The target is a GNAT family acetyltransferase from Pseudomonadaceae: MTVVYRQAGLADLEVLTGFNAGLQRDQGSPQPLAEAALRQRLADWLSKGDYQAILAERDGRPVGYALYRLEDERIFLRHLYVVPGARRQGLGRAFYRHLQDEVWPAGWPVQLNVLAANSRGQAFWAAMGFETYCLTLRQAR

The starting binder is a nanobody (VHH): EVQLVESGGGLVQTGDSLRLSCAASGSNLRISLMAWFRQAPGKQRELVARVLRLGFTQYADFAKVRFTISRDTAKQTVYLQMSSLRPEDTAVYYCAVYPGREKYWGQGTQVTVSS

Predicted structure:
Amino acid sequence: MTVVYRQAGLADLEVLTGFNAGLQRDQGSPQPLAEAALRQRLADWLSKGDYQAILAERDGRPVGYALYRLEDERIFLRHLYVVPGARRQGLGRAFYRHLQDEVWPAGWPVQLNVLAANSRGQAFWAAMGFETYCLTLRQAR
Amino acid sequence: EVQLVESGGGLVQTGDSLRLSCAASGSNLRISLMAWFRQAPGKQRELVARVLRLGFTQYADFAKVRFTISRDTAKQTVYLQMSSLRPEDTAVYYCAVYPGREKYWGQGTQVTVSS
């Protein structure tokens, strides 16, 4: 019943890669990476020290992860993912609050990106009090 | 309300190592982030490294290989282990701590690296 949060690293790479593949599916990525490419990108992010991963665990089993970095005096949140079976229990909200309360410097602004096609993600972050900061536009040729 | 005591600076030669420390004190102090900055003559103050309470570290590019930041949360002390020092590392090194959004600065400690 209790969710425990811990720092994650290269030893957790297999679990993190599986979650990243799930996130990629859920958000509807138009150009999904193969799992090997996801794994390599995560390994590079963690080994070069730019990103920190946090795992959420329930009953000793991973149920989600977050991936973030510090940018000047703000947080960039790259990933927040919770397995489908835990979403309706408010774990996504609880995880974000844990990051704010226990992990990040108090009062620092938080920035993130959400795909235009990901309406569920947009609704989630709007409910958490996020506002649109900018839009990324592209022209298909 | 937050008091910072820095130590460990000095005059050293190229290739030497040096360890800076900074102890923070105050009532009921919970510091989420501790950092080292430096300022060379005529330049702007720049981040060297920082460390979150749970141990996550971040380094400026110039520091990634030669410097190591660490903290002792029980002592509220942050350290900077500097190795393979070069003349361009000559600067005043400042401790900074973030008990909340506000940043508190130490008085600075001079590091001078001679050739």

The site spans target strands bearing Gln7, Tyr51, Gln52, Tyr68 and Leu70, loops bearing the acidic Asp50, Asp72 and Glu73, and a helix end, Asp101 to Val103, that runs into the loop from Trp104 to Trp108. The nanobody meets it with all three CDRs and framework Lys64. Numbering is sequential along each chain and follows no antibody scheme.

All structures and changes in binding described here come from computation, not experiment. Each design is made from, and compared with, the best so far, called the parent sequence.

## Design 1: L33F/Y98L

L33F/Y98L is computed to be strongly unfavorable. In the parent sequence, CDR1 Leu33 rests on target Pro105 and Trp108, while CDR3 Tyr98 lies against Trp108 and hydrogen-bonds to Glu73. The variant cannot be placed reliably. Crowding at position 33 or loss of the tyrosine's ring and hydroxyl could be responsible.

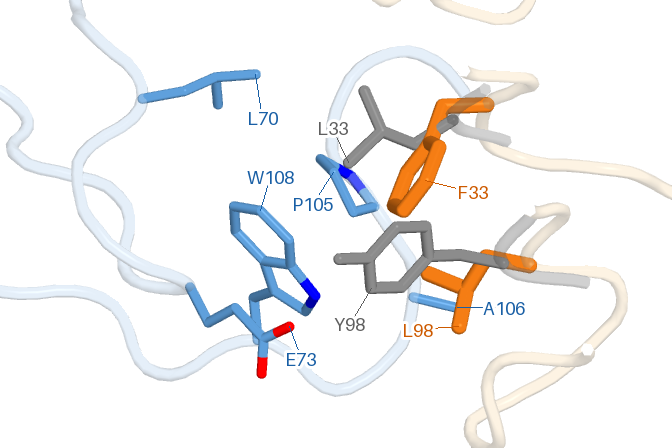
L33F/Y98L, with old side chains gray, new ones orange, and target residues, including Glu73, Pro105 and Trp108, blue. These views use one predicted model apiece and draw its polar contacts as dashes; some don't hold up in repeat predictions, and the text doesn't count them.

## Design 2: L52I/G100F

L52I/G100F comes out far behind in the prediction. CDR2 Leu52 fits against target Tyr68, Leu70 and Pro105, whereas CDR3 Gly100 only grazes Ala106. No dependable complex emerges. Isoleucine's branching near the backbone may spoil the hydrophobic fit, or the loop may lack room for phenylalanine.

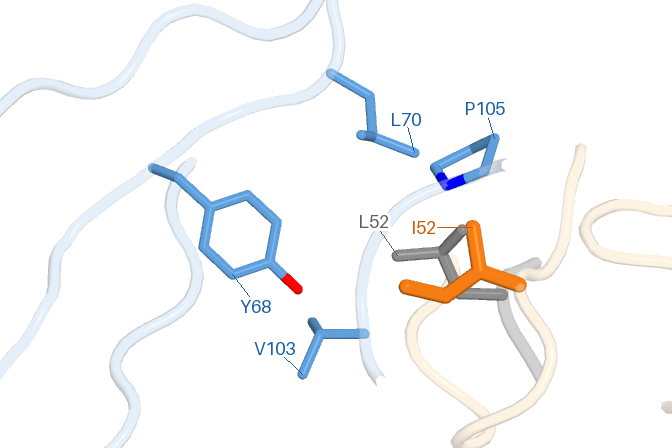
L52I beside target Tyr68, Leu70, Val103 and Pro105.

## Design 3: L33S/L54I

With L33S/L54I, the nanobody is much less likely to bind, by the model. Serine removes the nonpolar bulk that Leu33 sets against target Pro105 and Trp108. CDR2 Leu54 bonds to target Gln7 through its backbone, which isoleucine could in principle also do, but the variant's position is too uncertain to tell.

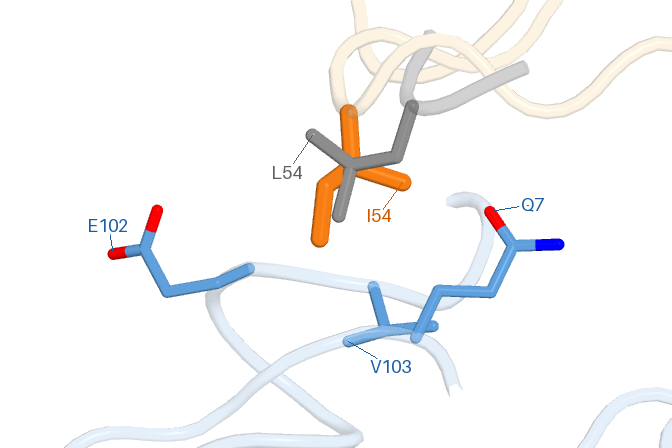
L54I near target Gln7, Glu102 and Val103.

## Design 4: R50Q

R50Q is predicted to be severely damaging. CDR2 Arg50 lies along target Leu70 and donates a hydrogen bond to the Asp72 backbone. Glutamine keeps the packing but loses the bond, suggesting that this acidic loop calls for arginine's reach, its positive charge, or both.

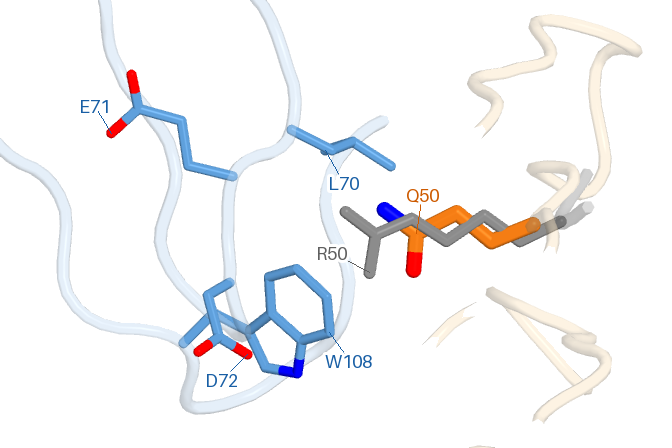
R50Q with target Leu70, Glu71, Asp72 and Trp108.

## Design 5: S32Q/F56L

The modelled interface deteriorates with S32Q/F56L. In CDR1, Gln32 keeps serine's contact with target Pro105, adds Trp104 and bonds to the Glu102 backbone. In CDR2, Leu56 retains phenylalanine's contacts with target Tyr51 and Gln52 but loses Asp50 and Tyr68. Binder Arg53 also loses its salt bridge to Glu102. These losses apparently outweigh the gains.

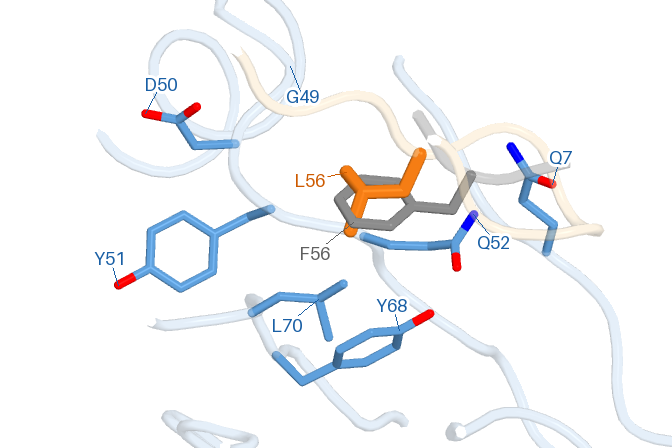
F56L among target Asp50, Tyr51, Gln52 and Tyr68.

## Design 6: S32I/R50F

S32I/R50F is computed to be highly unfavorable. The edits replace Ser32, which touches target Pro105, and Arg50, which engages Leu70 and Asp72, and they leave no trustworthy binding geometry. Phenylalanine cannot supply arginine's hydrogen bond or charge, consistent with design 4, although isoleucine may contribute to the loss.

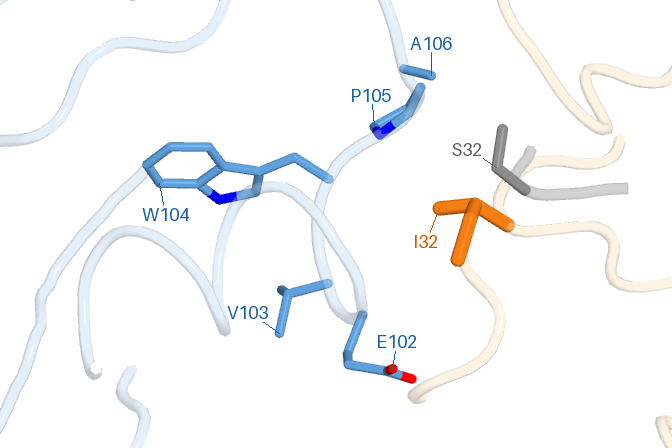
S32I beside the target segment from Glu102 to Ala106.

## Design 7: L54I/Q58N

L54I/Q58N comes out ahead in the prediction and becomes the parent sequence. Binder Ile54 preserves the backbone hydrogen bond to target Gln7 and adds packing against Gln7 and Val103. The shorter Asn58, also in CDR2, gives up glutamine's packing and hydrogen bond at target Leu70, while binder Phe56 gains contact with Gly49. CDR2 may settle more snugly, but neither edit can be credited alone.

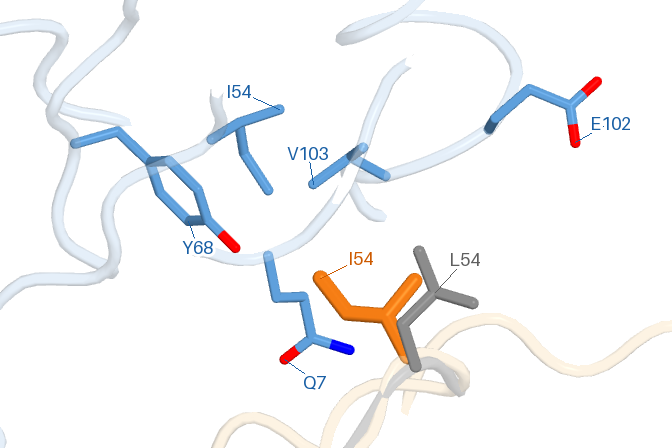
L54I with target Gln7, Tyr68, Glu102 and Val103.

## Design 8: L52F/F56L

By the model, L52F/F56L makes binding far less likely. Binder Leu52 and Phe56 both touch target Tyr68, with Phe56 also covering Gly49 to Gln52. Swapping their side chains yields no reliable complex despite an unchanged composition, which suggests that shape matters here beyond hydrophobicity.

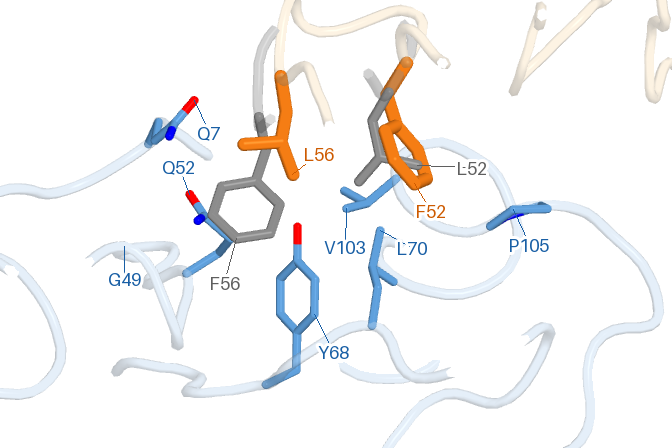
L52F/F56L against target Gln52, Tyr68, Leu70 and Pro105.

## Design 9: R50K/F56V

R50K/F56V is predicted to be very damaging. In the parent sequence, Arg50 bonds to the backbone of target Glu71 and Asp72, and Phe56 spreads over the patch around Tyr51 and Tyr68. The new contacts are indeterminate. Lysine keeps the charge without arginine's branched array of donors, and valine offers much less surface than phenylalanine; either could matter.

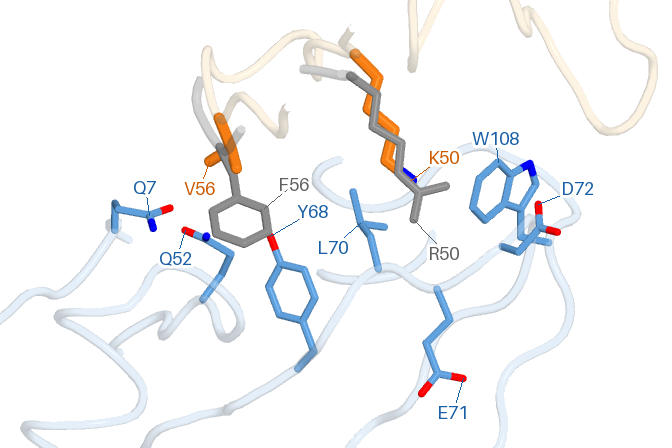
R50K/F56V with target Gln52, Tyr68, Leu70, Glu71 and Asp72.

## Design 10: R30H/R101F

With R30H/R101F, the modelled interface deteriorates sharply. CDR1 Arg30 forms a salt bridge with target Glu102, whereas histidine merely brushes Asp101. In CDR3, Arg101 shares a backbone hydrogen bond with target Ala106, while phenylalanine leans on Gly107 instead. Removing positive charges and polar contacts at an acidic site is a plausible cost.

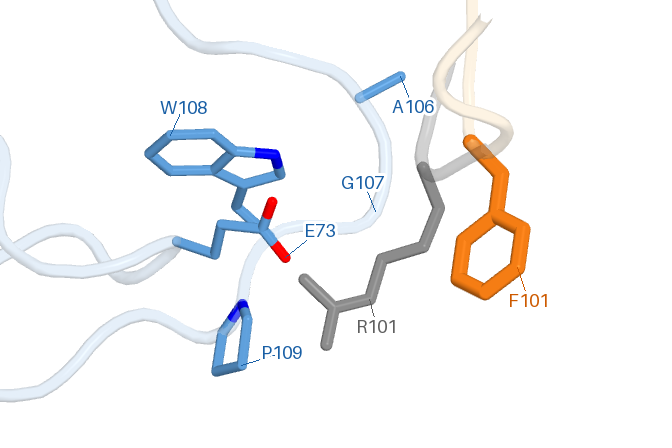
R101F near target Glu73, Ala106, Gly107 and Trp108.

## Design 11: L33G/F56L

The prediction puts L33G/F56L far behind. Glycine deletes the side chain that meets target Pro105 and Trp108, and leucine replaces the ring that covers target Tyr51, Gln52 and Tyr68. No convincing arrangement of the chains results, perhaps because both packing regions are depleted at once.

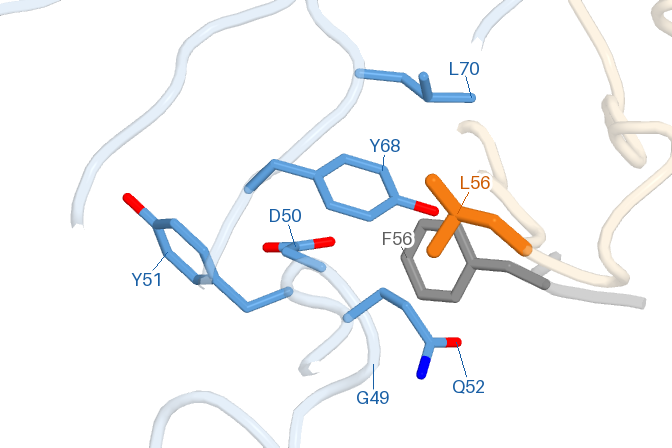
F56L, with the variant overlaid on the parent sequence's pose, beside target Tyr51, Gln52 and Tyr68.

## Design 12: G100N

G100N is predicted to be tolerated, with essentially no change, and is not retained. Asparagine, like glycine, only skims target Ala106. Elsewhere, binder Tyr98 gains packing with Glu73 while Phe56 loses Gly49 and Asp50. Position 100 appears peripheral enough to accept a small polar side chain.

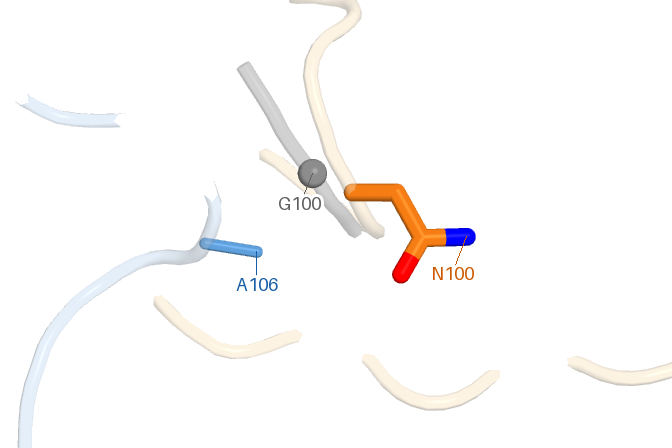
G100N next to target Ala106.

## Design 13: S32Q

S32Q is computed to be favorable and is carried forward. Where serine touches only target Pro105, glutamine also reaches Trp104 and hydrogen-bonds to the Glu102 backbone at the helix end. This seems to outweigh lost packing of binder Leu52 on Leu70 and binder Ile54 on Val103. It also points to F56L as the liability in design 5, although the parent sequence differs.

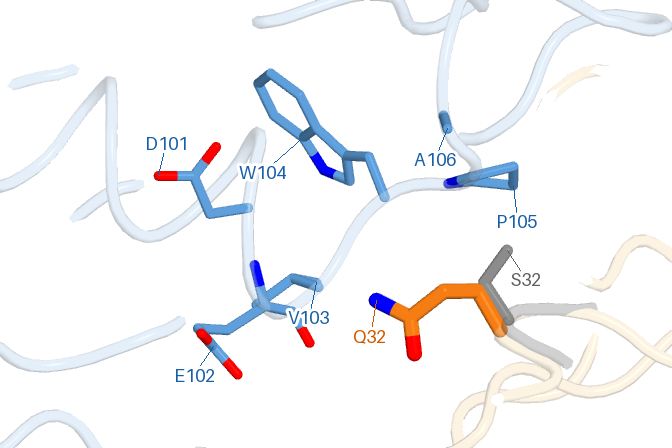
S32Q with target Glu102, Trp104 and Pro105.

## Design 14: I54L

The reversion I54L comes out level in the prediction, so isoleucine stays. Both isomers touch target Gln7 and bond to it through their backbone. Their equivalence in this background cautions against attributing the gain in design 7 to L54I alone.

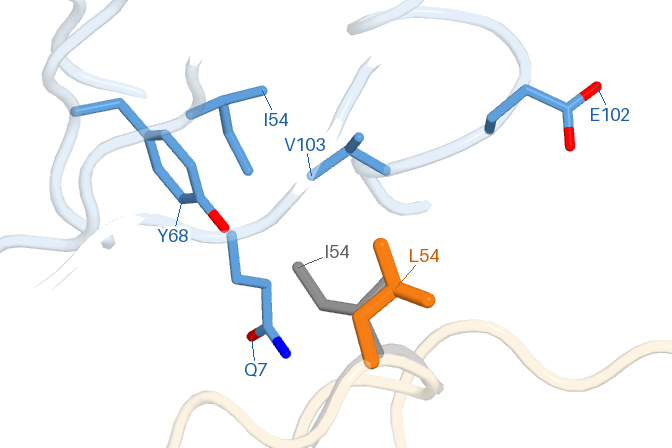
I54L near target Gln7, Tyr68 and Val103.

## Design 15: R30K/I54D

R30K/I54D is computed to be strongly unfavorable. Lys30 keeps the salt bridge to target Glu102 and adds a bond to the Asp101 backbone. Asp54 keeps the backbone bond to target Gln7 but trades packing there for a hydrogen bond to Tyr68. These contacts do not explain so large a loss. Partly burying a carboxylate near target Glu102 is one possible cause.

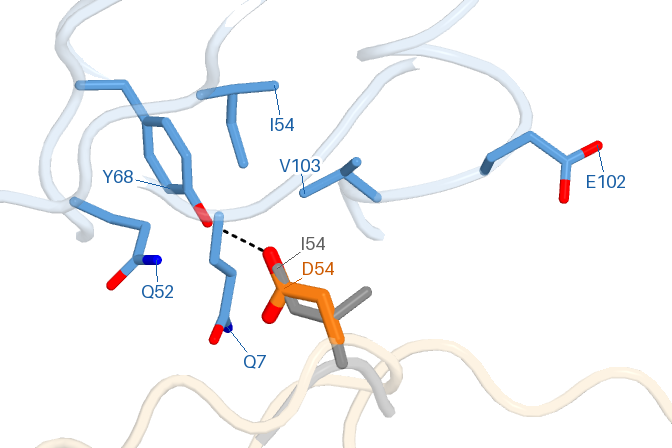
I54D among target Gln7, Tyr68, Glu102 and Val103.

## Design 16: Q32D/P99A

The modelled interface improves with Q32D/P99A, and both edits enter the parent sequence. Asp32 stays against target Pro105, leaves Trp104, and bonds to the backbone of Ala106 in place of Glu102. Binder Arg30 gains a bond to the Asp101 backbone, while binder Leu52 and Ile54 recover Leu70 and Val103, respectively. Neither proline nor alanine at position 99 contacts the target consistently, but altered CDR3 flexibility could share the credit.

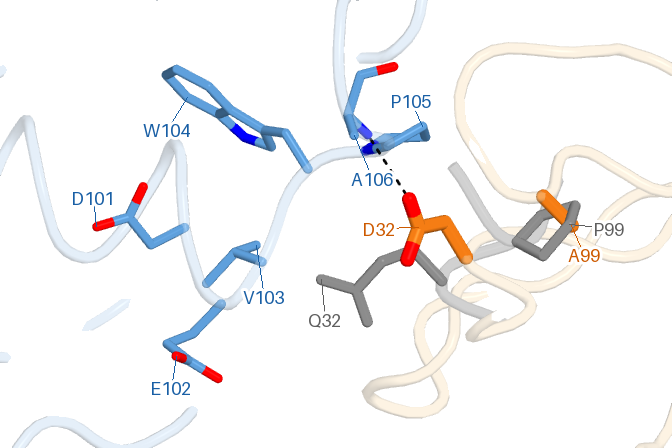
Q32D/P99A with the target segment from Asp101 to Ala106.

## Design 17: L33S

L33S is predicted to be severely damaging. Without leucine against target Pro105 and Trp108, the nanobody has no well-defined placement. A small polar side chain presumably cannot cover these nonpolar rings, and this edit alone could account for design 3.

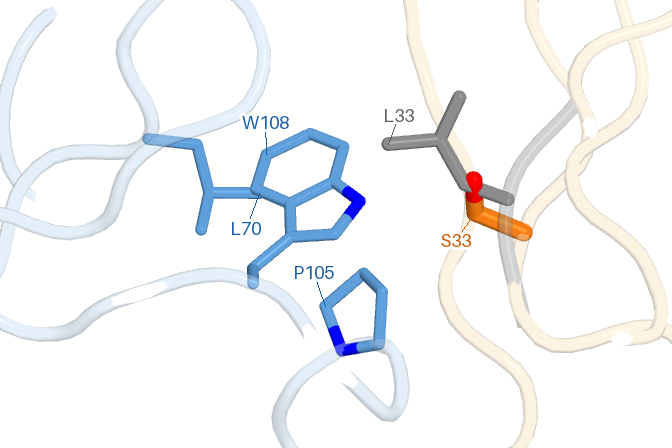
L33S beside target Leu70, Pro105 and Trp108.

## The resulting interface

The best sequence overall is design 16: EVQLVESGGGLVQTGDSLRLSCAASGSNLRIDLMAWFRQAPGKQRELVARVLRIGFTNYADFAKVRFTISRDTAKQTVYLQMSSLRPEDTAVYYCAVYAGREKYWGQGTQVTVSS

It carries S32D/L54I/Q58N/P99A relative to the start, comes out far ahead of it in the prediction, and has a confidently modelled interface.

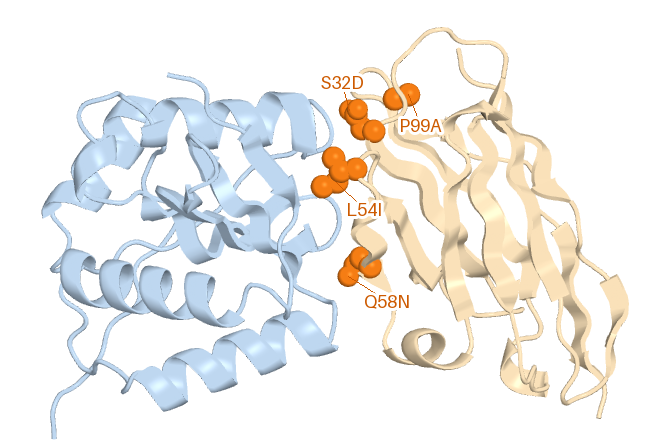
The whole final complex, with the target pale blue, the binder pale orange, and side chains that differ from the start as orange spheres.

The predictions favor a closely fitted hydrophobic center: binder Leu33 on target Pro105 and Trp108, Leu52 on Tyr68, Leu70 and Pro105, and the aromatic Phe56 across Tyr51, Gln52 and Tyr68. Beside it, they favor the long, cationic Arg50 reaching the target's Asp72 backbone. Single edits support Leu33 and Arg50, whereas the case for Leu52, Phe56 and Tyr98, which also covers Trp108, rests on paired edits.

Around this center, the model prefers a polar residue at binder position 32 that can bond to the target backbone, and accepts isoleucine or leucine at 54. Binder Arg53, Lys64 and Lys103, never edited, pair with target Glu102, Asp50 and Glu73, respectively. Binder positions 58, 99 and 100 allow some change. The predictions argue against shrinking Leu33 or Phe56 and against replacing Arg50. Less certainly, they also discourage reshaping Leu52, placing a negative charge at 54, and removing Arg30 and Arg101 together.